# Fitting a minibinder to DNA polymerase III PolC

Let's begin with the surface our binder covers on the polC-type DNA polymerase III. One part is a largely hydrophobic patch, formed by a helix and a nearby loop. Beside it lies a more polar region with acidic side chains, and beyond that a loop carrying an arginine.

The target sequence, possibly a single domain of the protein, is: MVQEVQKNDFQLSDYVVFDIATSGLSPKDSSLLGIFAIKIEKGEIVERFRRIVKLQGELSEFITDVTKITNEMMKRGESAEQVLNDFQVFCGSLTLVAHNAEFEVNFLNYNFQKYGFQDLNQPVIDSLELVRKAYPELKRYSLTQLAQFFDFDTNNQNPEFGAETTRMLLDELRVF

We start from this helical minibinder of 63 residues: MTYEEIEEKFGIDAELLFVAYSLARYAPGDVAPEMQEFLDRAGVEMSDETVEEMLEAVRDVQD

Modelled complex:
């Protein structure tokens, strides 16, 4: 008679999971530094996206420490316009997934508008909301704590950590 | 609480707030000692108790 709380209903076989790196929280007062994404088709990883944005000036030690993007990496980057265009092409019309998706999408859409692109208008799923429903007993839902809870093979020294961990989380939450 | 309200309440700038956000999201384990290292490098003195309160506020915005 008592129904178990249903695990999340994540069933998509075609989607893009992504994470951005920024130099701050405010898109008005800070810059996009990078976009990292993984495209899934028919339940399989089919392509990865890794782009770093070339900015003027130097990244502070603080930004380098938290993003794992060095000044050398940033100086070899591409224009924000090229990165944003390439990301829109990469995503196509696929559903997007991000952890704490509101921040990610708002920052991206500010930058899309800044460079004369359309906002992202495909469906966006927030993996934070998914895991909160599936595991309501957890105290914290950060990617690092979820990686520890699920014992993911994680490397938080890479700027790709957020996208890779979110993908692993989605696989953990998948209903076949 | 908004990120701007956290900046004002705890007397930190946008860069330190972003460090707190990033540590809460990406760093393993207890991030309070690492946050103290960043605060020290920035010349900001904050008790361990206040650092925990600040990190909790940041986590609540994320969660």
């Amino acid at each position: 008679m008592v129904q178990e709380v249903q695990k999340n209903d994540f069933q998509l076989s075609d989607y893009v999971v992504f994470d951005i790196a920024t130099s701050g929280l405010s898109p008005k007062d800070s810059s996009l530094l990078g976009i990292f994404a993984i495209k899934i088709e028919k339940g399989e990883i089919v392509e990865r996206f890794r782009r770093i944005v070339k900015l003027q000036g130097e990244l502070s030690e603080f930004i380098t420490d938290v993003t794992k993007i060095t000044n050398e990496m940033m100086k070899r980057g591409e224009s924000a316009e090229q990165v944003l265009n390439d990301f829109q092409v990469f995503c196509g019309s696929l559903t997007l997934v991000a952890h704490n998706a509101e921040f990610e999408v708002n920052f991206l859409n500010y930058n899309f508008q800044k460079y004369g692109f359309q906002d992202l208008n495909q469906p966006v799923i927030d993996s934070l909301e998914l895991v909160r429903k599936a595991y309501p007993e957890l105290k914290r839902y950060s990617l690092t704590q979820l990686a520890q809870f699920f014992d993911f093979d994680t490397n938080n020294q890479n700027p790709e950590f957020g996208a890779e961990t979110t993908r692993m989380l989605l696989d953990e939450l998948r209903v076949f | 609480m908004t990120y701007e309200e956290i900046e004002e309440k705890f007397g930190i700038d946008a860069e330190l707030l972003f460090v707190a956000y990033s540590l809460a999201r990406y760093a393993p384990g207890d991030v309070a000692p690492e946050m103290q290292e960043f605060l020290d490098r920035a010349g900001v003195e904050m008790s361990d108790e206040t650092v925990e309160e600040m990190l909790e506020a940041v986590r609540d915005v994320q969660d």

All the structures and binding effects here are computed, and none has been measured. We compare each variant with the template, the best design up to that point. Swapped residues always belong to the binder, and the partners they touch belong to the target.

## 1. Arg59 to Gln

In the binder's fourth helix, Arg59 rests against the target's Arg140, putting two positive charges close together. Swapping it for Gln leaves predicted binding about the same, so we keep the template.

Gln59 only grazes target Asn100, and the binder shifts. Its Asp30 gains a salt bridge to Arg140, while hydrogen bonds to target Ser142 and Thr144 disappear. The gains and losses may simply cancel.

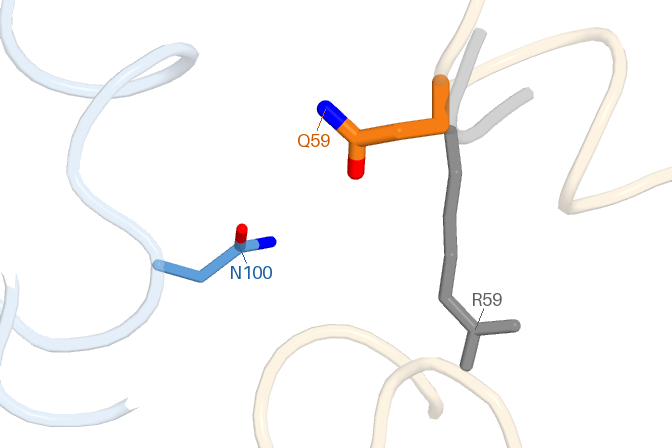
Arg59 to Gln near target Asn100, with the old binder laid onto the new pose, the old side chain gray, the new one orange and the target's residues blue. Each close-up shows one of several predicted models, with close polar atoms joined by dashes; some don't hold up in repeat predictions, and the text doesn't count them.

## 2. Arg25 to Tyr

Arg25, on the second helix, forms salt bridges with target Asp19 and Glu104 and hydrogen bonds with the backbone of His99 and Thr144. With Tyr here, the variant ranks about level, and the template stays.

Tyr25 keeps the bond to His99 and also lies against that residue. The salt bridges therefore seem dispensable, perhaps because the ring's packing compensates.

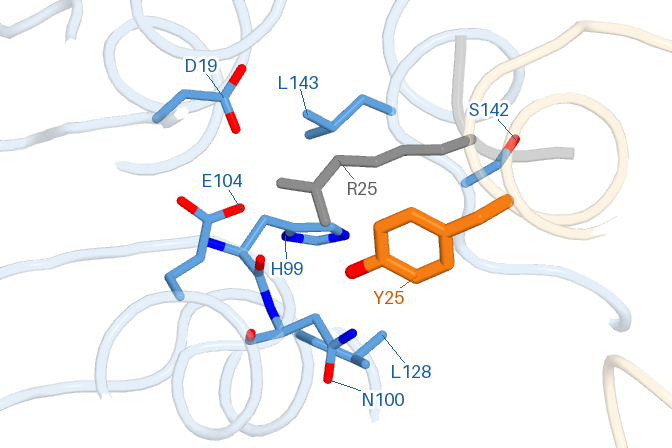
Arg25 to Tyr among target Asp19, His99 and Glu104.

## 3. Leu16 to Phe

Leu16 leans on Phe62 in the target's hydrophobic patch. Putting Phe in its place is predicted to impair binding severely.

No reliable bound arrangement emerges, so we have no new contacts to inspect. A rigid ring may be too bulky for the space leucine fills.

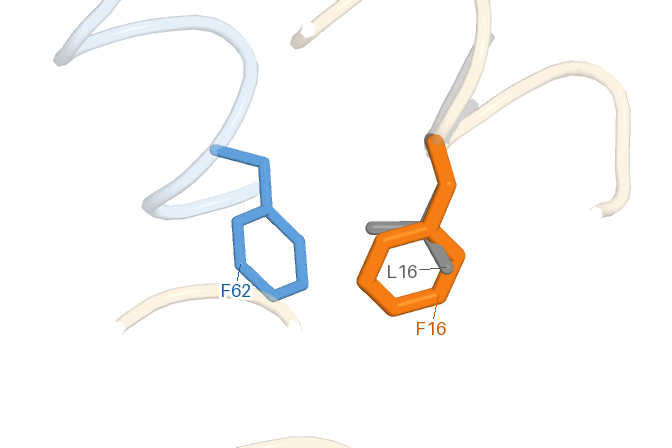
Leu16 to Phe beside target Phe62.

## 4. Tyr21 to Ile, Tyr26 to His, Arg41 to Lys

Now we make three swaps together. Tyr21 touches target Leu25, and Tyr26 bonds to Asp19 and Asn156 while resting on Phe161. Arg41 pairs with target Glu61 and Asp65 and lies against Phe62.

The predicted effect is strongly negative, and the binder cannot be placed with confidence. Each replacement is shorter and may fall short of its partners, but we cannot single one out.

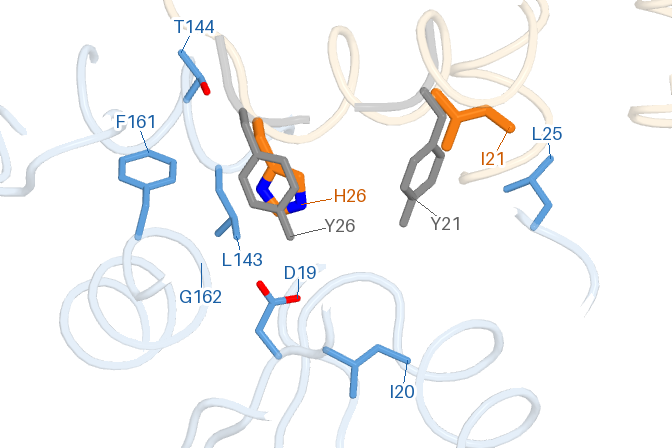
Tyr26 to His and Tyr21 to Ile, with target Asp19, Leu25 and Phe161.

## 5. Glu15 to Arg

Glu15 hydrogen-bonds to target Ser60 and sits against Phe62. Reversing its charge with Arg is expected to reduce affinity sharply.

The modelled complex is too uncertain to read. Glutamate can accept a hydrogen bond from a serine hydroxyl, whereas arginine is a longer side chain and a donor, which plausibly makes it a poor substitute.

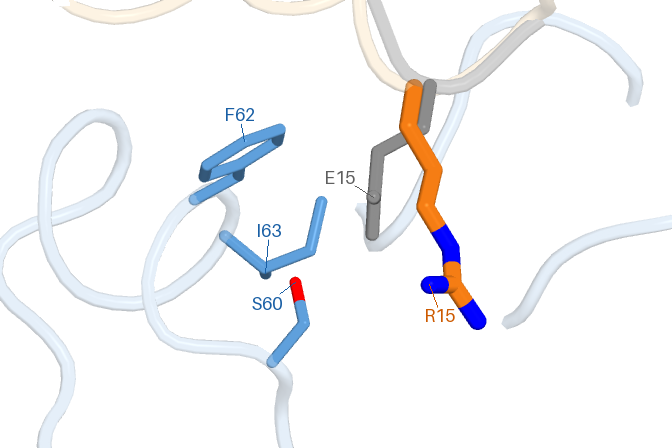
Glu15 to Arg, laid onto the template's pose near target Ser60, Phe62 and Ile63.

## 6. Phe18 to Leu, Val19 to Trp, Pro28 to Thr

Phe18 nestles between the target's Thr22 to Leu25 stretch and its helical Ile63, Val66 and Thr67. Val19 touches target Phe62 and Val66, and Pro28 touches Asn156.

This variant ranks far lower, with no dependable placement. Leucine may underfill the hollow, or tryptophan may crowd the helix, and the loop swap could contribute too.

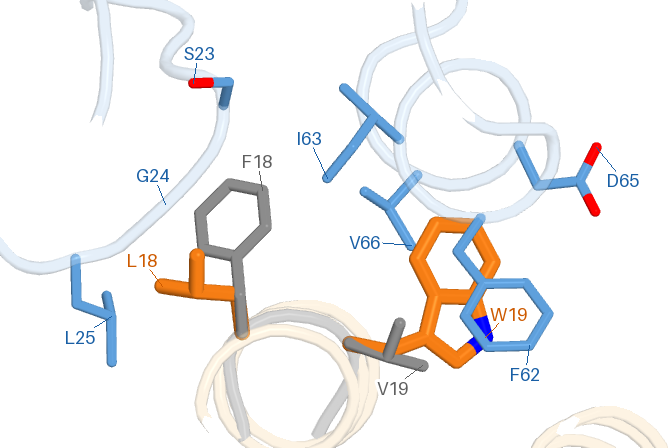
Phe18 to Leu and Val19 to Trp, laid onto the template's pose by target Leu25, Phe62 and Val66.

## 7. Phe18 to Thr, Val19 to Phe, Asp60 to Trp

The same pair on the hydrophobic patch changes again, along with Asp60, which forms a salt bridge with target Arg140. Together these swaps are predicted to impair binding greatly.

Where the binder would sit is unclear. Threonine offers much less nonpolar surface, phenylalanine needs more room than valine, and tryptophan has no charge, so any of them could be responsible.

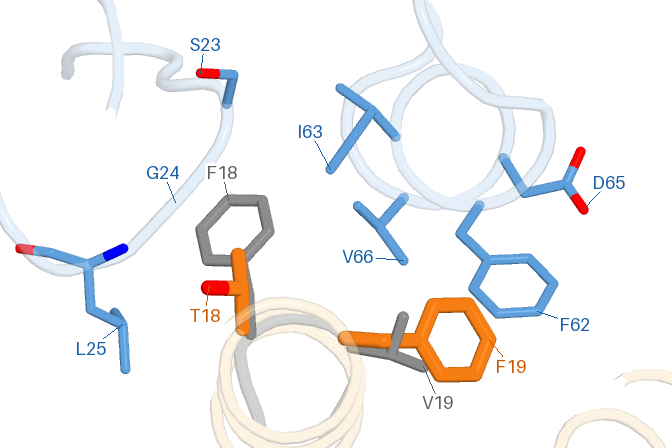
Phe18 to Thr and Val19 to Phe, overlaid on the template's pose by target Leu25, Phe62 and Val66.

## 8. Ala27 to Ser

Ala27 lies in the loop after the second helix, where its backbone hydrogen-bonds to target Thr144. Serine adds just a hydroxyl. The swap is expected to enhance affinity greatly, and this variant becomes the template.

Ser27 makes the same backbone bond, so the contacts don't explain the gain. Conceivably the hydroxyl steadies the loop.

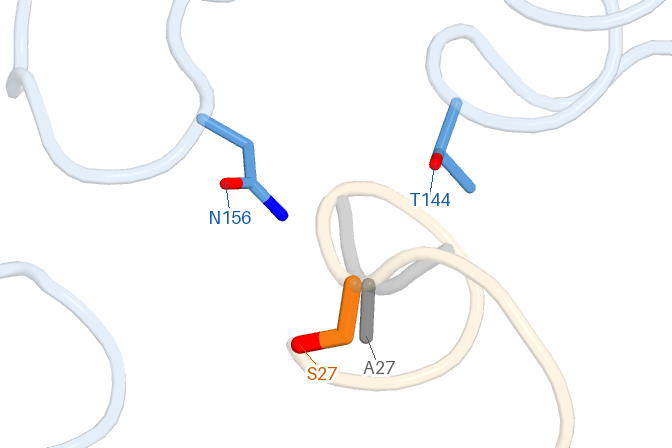
Ala27 to Ser near target Thr144 and Asn156.

## 9. Leu17 to Met, Tyr21 to Trp, Ser22 to His

On the second helix, Leu17 and Tyr21 both touch target Leu25, and Ser22 touches Val66. The combination is predicted to improve binding, and we carry all three swaps forward.

Trp21 now spans target Leu25 and Phe103. His22 bonds to the backbone of Val66 and lies against Val66 and Thr67. Meanwhile, Met17 only brushes Leu25, binder Phe18 loses Thr22 and Val66, and binder Ala24 loses its bond to Ser142. The added ring contacts probably outweigh those losses, though no swap is tested alone.

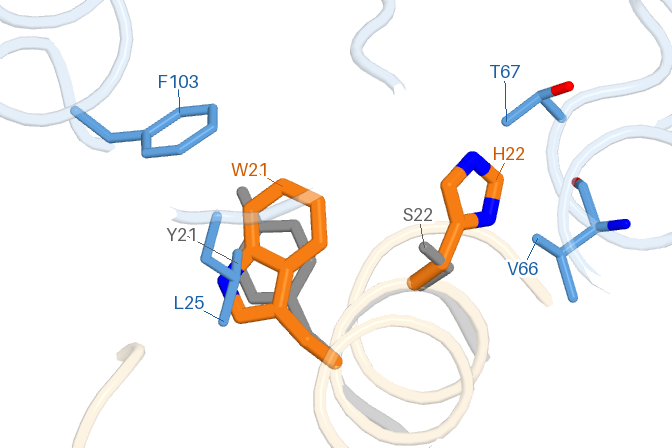
Tyr21 to Trp and Ser22 to His, with target Leu25, Val66, Thr67 and Phe103.

## 10. Pro28 to Ser, Pro33 to Ala, Glu45 to Asp

Pro28 rests on target Asn156, while Pro33 and Glu45 have no lasting contact with the target. The predicted effect is neutral, and the template is unchanged.

Ser28 hydrogen-bonds to Asn156, but binder Arg25 loses its backbone bond to Thr144. That looks like an even trade.

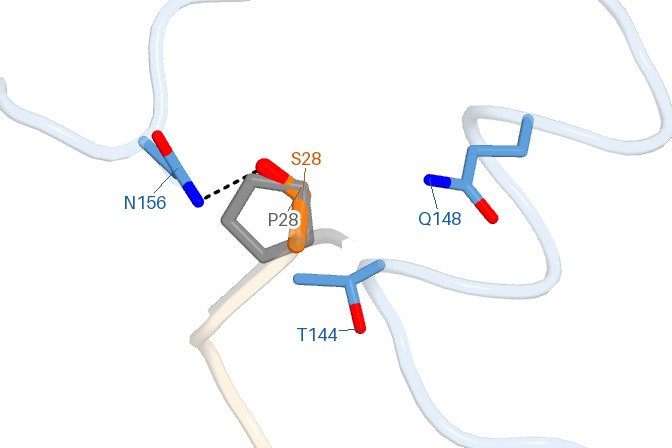
Pro28 to Ser beside target Thr144, Gln148 and Asn156.

## 11. Phe18 to Gln, Val19 to Ile, Gln62 to Ser

In this template, Phe18 meets target Ser23, Gly24, Leu25, Ile63 and Thr67, and Val19 meets Phe62. The binder's Gln62 just skims Asn100 and Leu128.

These swaps are expected to reduce affinity substantially, and they yield no trustworthy complex. A polar amide in the ring's hollow is a plausible cause, although the other swaps cloud the comparison.

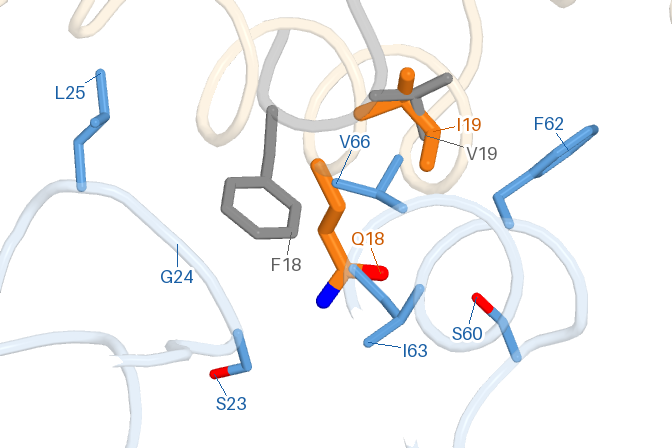
Phe18 to Gln and Val19 to Ile, with target Leu25, Phe62 and Ile63.

## 12. Phe18 to Arg, Arg25 to Met, Ala42 to Ser

Phe18 fills its hollow, Arg25 pairs with target Asp19 and Glu104, and Ala42 touches Phe62 from the third helix. With all three replaced, the design ranks far lower.

Its position on the target is unresolved. Burying a charge at position 18 would probably be costly, but the other swaps may also matter.

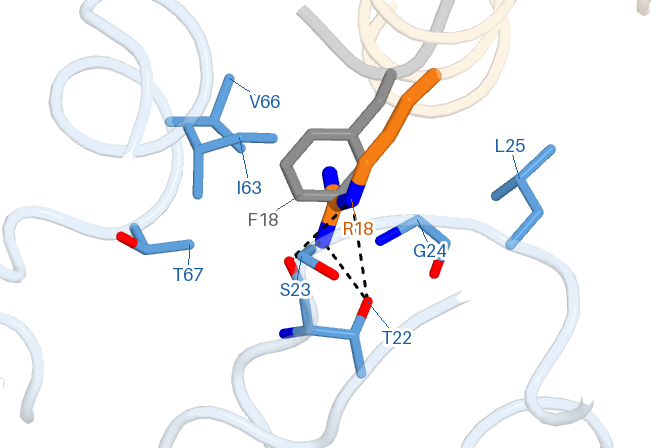
Phe18 to Arg among target Gly24, Leu25, Ile63 and Thr67.

## 13. Phe38 to Pro, Arg59 to Lys, Asp63 to Asn

Phe38 covers target Phe62 and Asp65, and Arg59 touches Arg140. The binder's terminal Asp63 forms a salt bridge with Arg140 and hydrogen bonds with Arg132 and Tyr141. Here the predicted effect is heavily negative.

The binder shifts, leaving Asn63 without a steady partner and Lys59 scarcely reaching Arg140. Binder Asp60 loses its salt bridge too. Pro38 still touches Phe62, but binder Ala42 no longer does. Both the lost charge and a proline within the third helix could contribute.

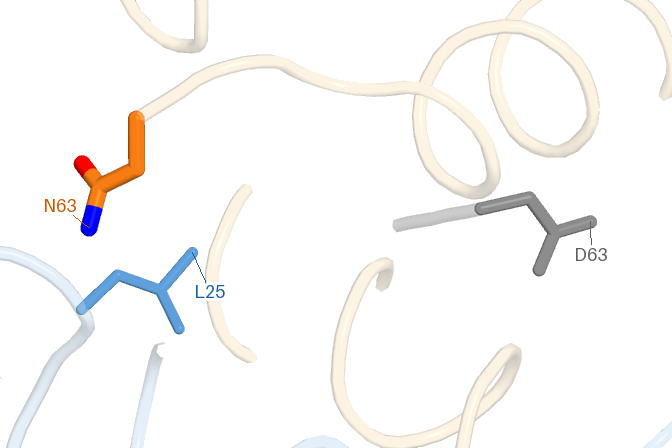
Asp63 to Asn, with the old binder laid onto the new pose and target Leu25 drawn.

## 14. Tyr3 to Phe, Arg25 to Ile, Glu56 to Phe

Tyr3 reaches target Leu25 from the first helix, Arg25 engages Asp19 and Glu104, and Glu56 pairs with Arg140. This set is predicted to impair binding severely, with no convincing placement.

Recall that Tyr is tolerated at position 25, so losing that charge is an incomplete explanation. Isoleucine may be too short to reach target His99, or the cost may come from the other swaps.

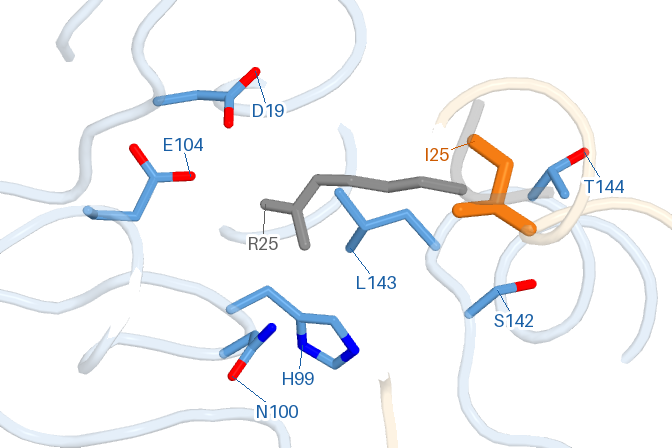
Arg25 to Ile, laid onto the template's pose near target Asp19, His99 and Glu104.

## 15. Phe38 to Tyr

This swap adds a hydroxyl to the ring lying on target Phe62 and Asp65. Expected affinity hardly moves, so the template stays.

Tyr38 keeps both partners, suggesting that the ring does the work and the hydroxyl is simply accommodated.

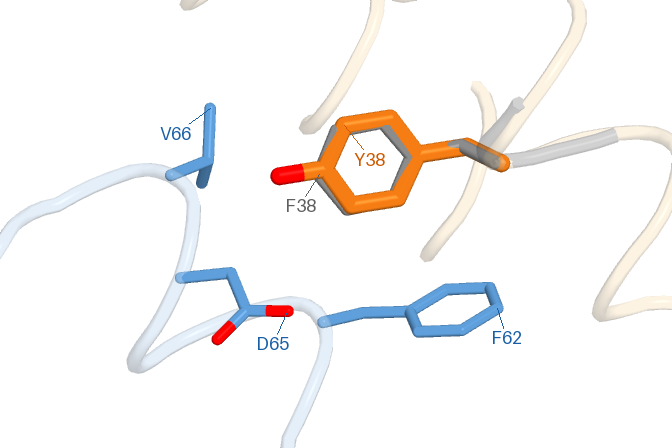
Phe38 to Tyr beside target Phe62, Asp65 and Val66.

## 16. Tyr26 to Ile, Arg41 to Trp, Glu56 to Ala

Tyr26 bonds to target Asp19 and rests on Phe161. Arg41 pairs with Glu61 and Asp65, and Glu56 with Arg140. The variant ranks much lower than the template.

We get no reliable view of its contacts. None of the new side chains can reproduce those polar interactions, so several losses may add up.

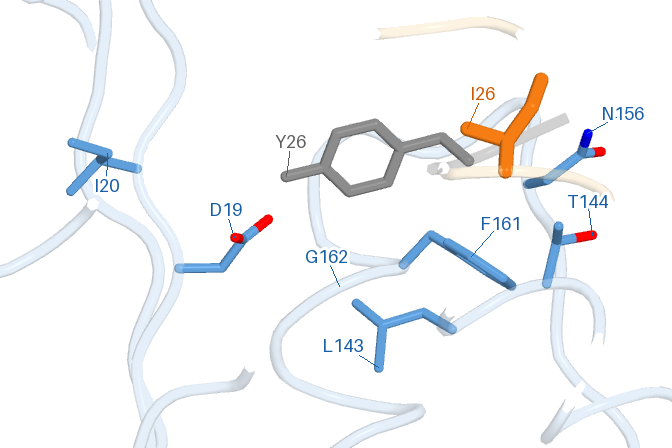
Tyr26 to Ile, overlaid on the template's pose near target Asp19, Asn156 and Phe161.

## 17. Ala24 to Val, Pro33 to Ala, Phe38 to Tyr

Ala24 lightly touches target Ser142 and Thr144, Pro33 has no steady partner, and Phe38 lies on Phe62 and Asp65. The predicted effect is positive, and this becomes the template.

Tyr38 now also reaches target Val66, while Val24 still makes only glancing contact. Binder Pro28 gains a backbone bond to Gln148, and Tyr26 loses its packing against Asp19. Since Ala33 and Tyr38 each appear in neutral variants, the gain may come from Val24 or from the combination.

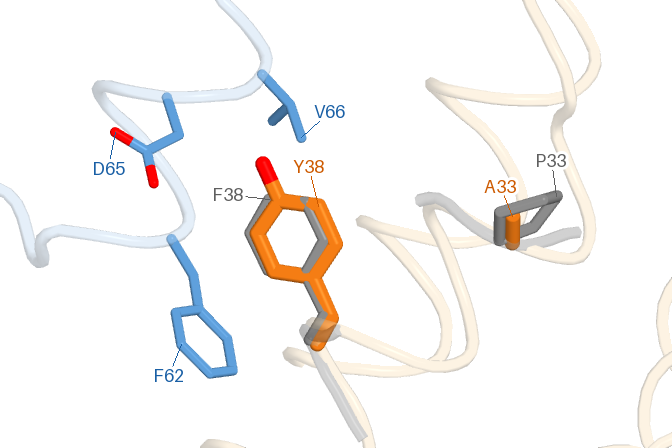
Phe38 to Tyr and Pro33 to Ala, with target Phe62, Asp65 and Val66.

## 18. Phe18 to Ser, Tyr26 to Glu, Ala42 to Ser

Phe18 occupies the hollow by target Leu25, Tyr26 bonds to Asp19, and Ala42 touches Phe62. Replacing them is expected to reduce affinity greatly.

Both serines make only faint contact, and Glu26 puts a negative charge beside Asp19. Binder His22 and Pro28 lose their hydrogen bonds, although a few contacts form elsewhere. Lost packing and charge repulsion together offer a likely explanation.

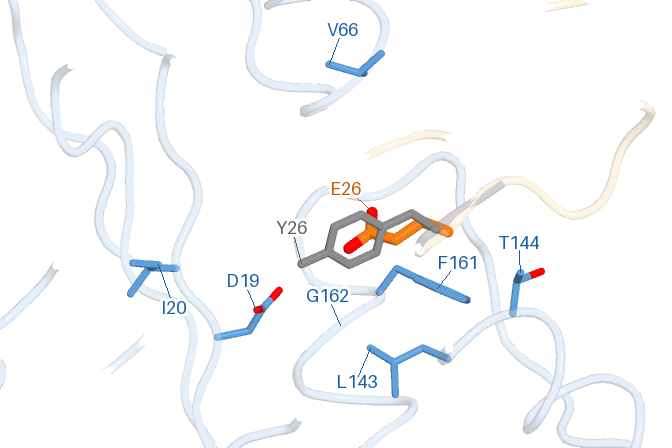
Tyr26 to Glu near target Asp19, Thr144 and Phe161.

## 19. Tyr26 to His, Ser27 to Asn, Pro28 to Ser

Tyr26 engages target Asp19, Asn156 and Phe161, Ser27 bonds to Thr144, and Pro28 meets Gln148 and Asn156. Swapping these neighbours sends the design far lower in the ranking.

His26 trades the tyrosine's partners for a backbone bond to Thr144, while Asn27 and Ser28 merely brush the target. The whole turn seems to lose its grip. Ser28 appears in a neutral variant earlier, which points tentatively to the other two swaps.

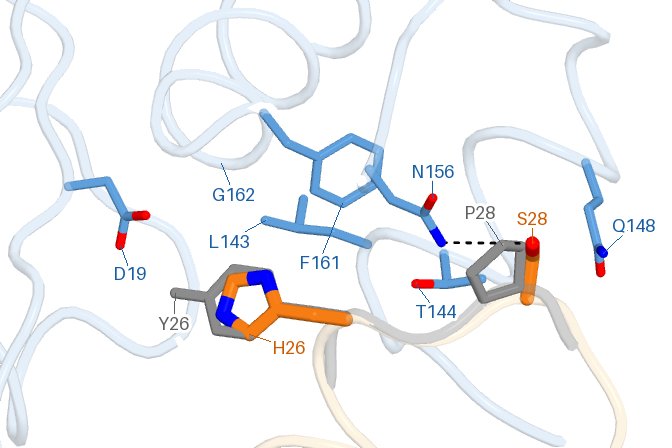
Tyr26 to His and Pro28 to Ser, with target Asp19, Thr144, Gln148 and Asn156.

## What this target wants from a binder

The best design is variant 17, which ranks far higher than the start. It carries Leu17 to Met, Tyr21 to Trp, Ser22 to His, Ala24 to Val, Ala27 to Ser, Pro33 to Ala and Phe38 to Tyr, and its interface is predicted with confidence.

Its sequence is: MTYEEIEEKFGIDAELMFVAWHLVRYSPGDVAAEMQEYLDRAGVEMSDETVEEMLEAVRDVQD

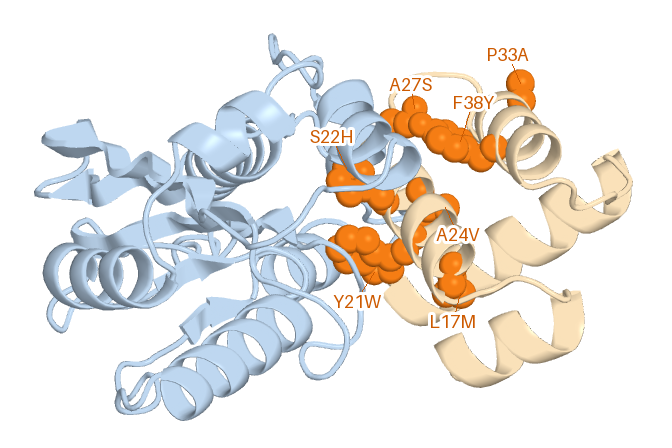
The final complex, with the target pale blue, the binder pale orange and the side chains that differ from the start as orange spheres.

On the hydrophobic patch, the predictions favor a second helix with Phe18 in the hollow, supported by Trp21 and His22. Around target Phe62 they favor modest nonpolar side chains at binder positions 16, 19 and 42, and Phe or Tyr at 38. Binder Glu15 and Arg41 supply polar partners at the patch's edge.

In the polar region, they favor a long side chain at 25, Arg or Tyr, that reaches target His99, along with Tyr26 bonded to Asp19. Ser27 is the only swap that improves predicted binding when tested alone. Facing target Arg140, the best design keeps acids at 56, 60 and 63.

The clearest things to avoid are Phe at 16 and Arg at 15, each predicted to be very costly by itself. Every variant that replaces Phe18, Val19, Tyr26, Arg41, Ala42 or one of those acids also ranks far lower. Those swaps always come in groups, so the predictions favor keeping these residues without telling us what each is worth.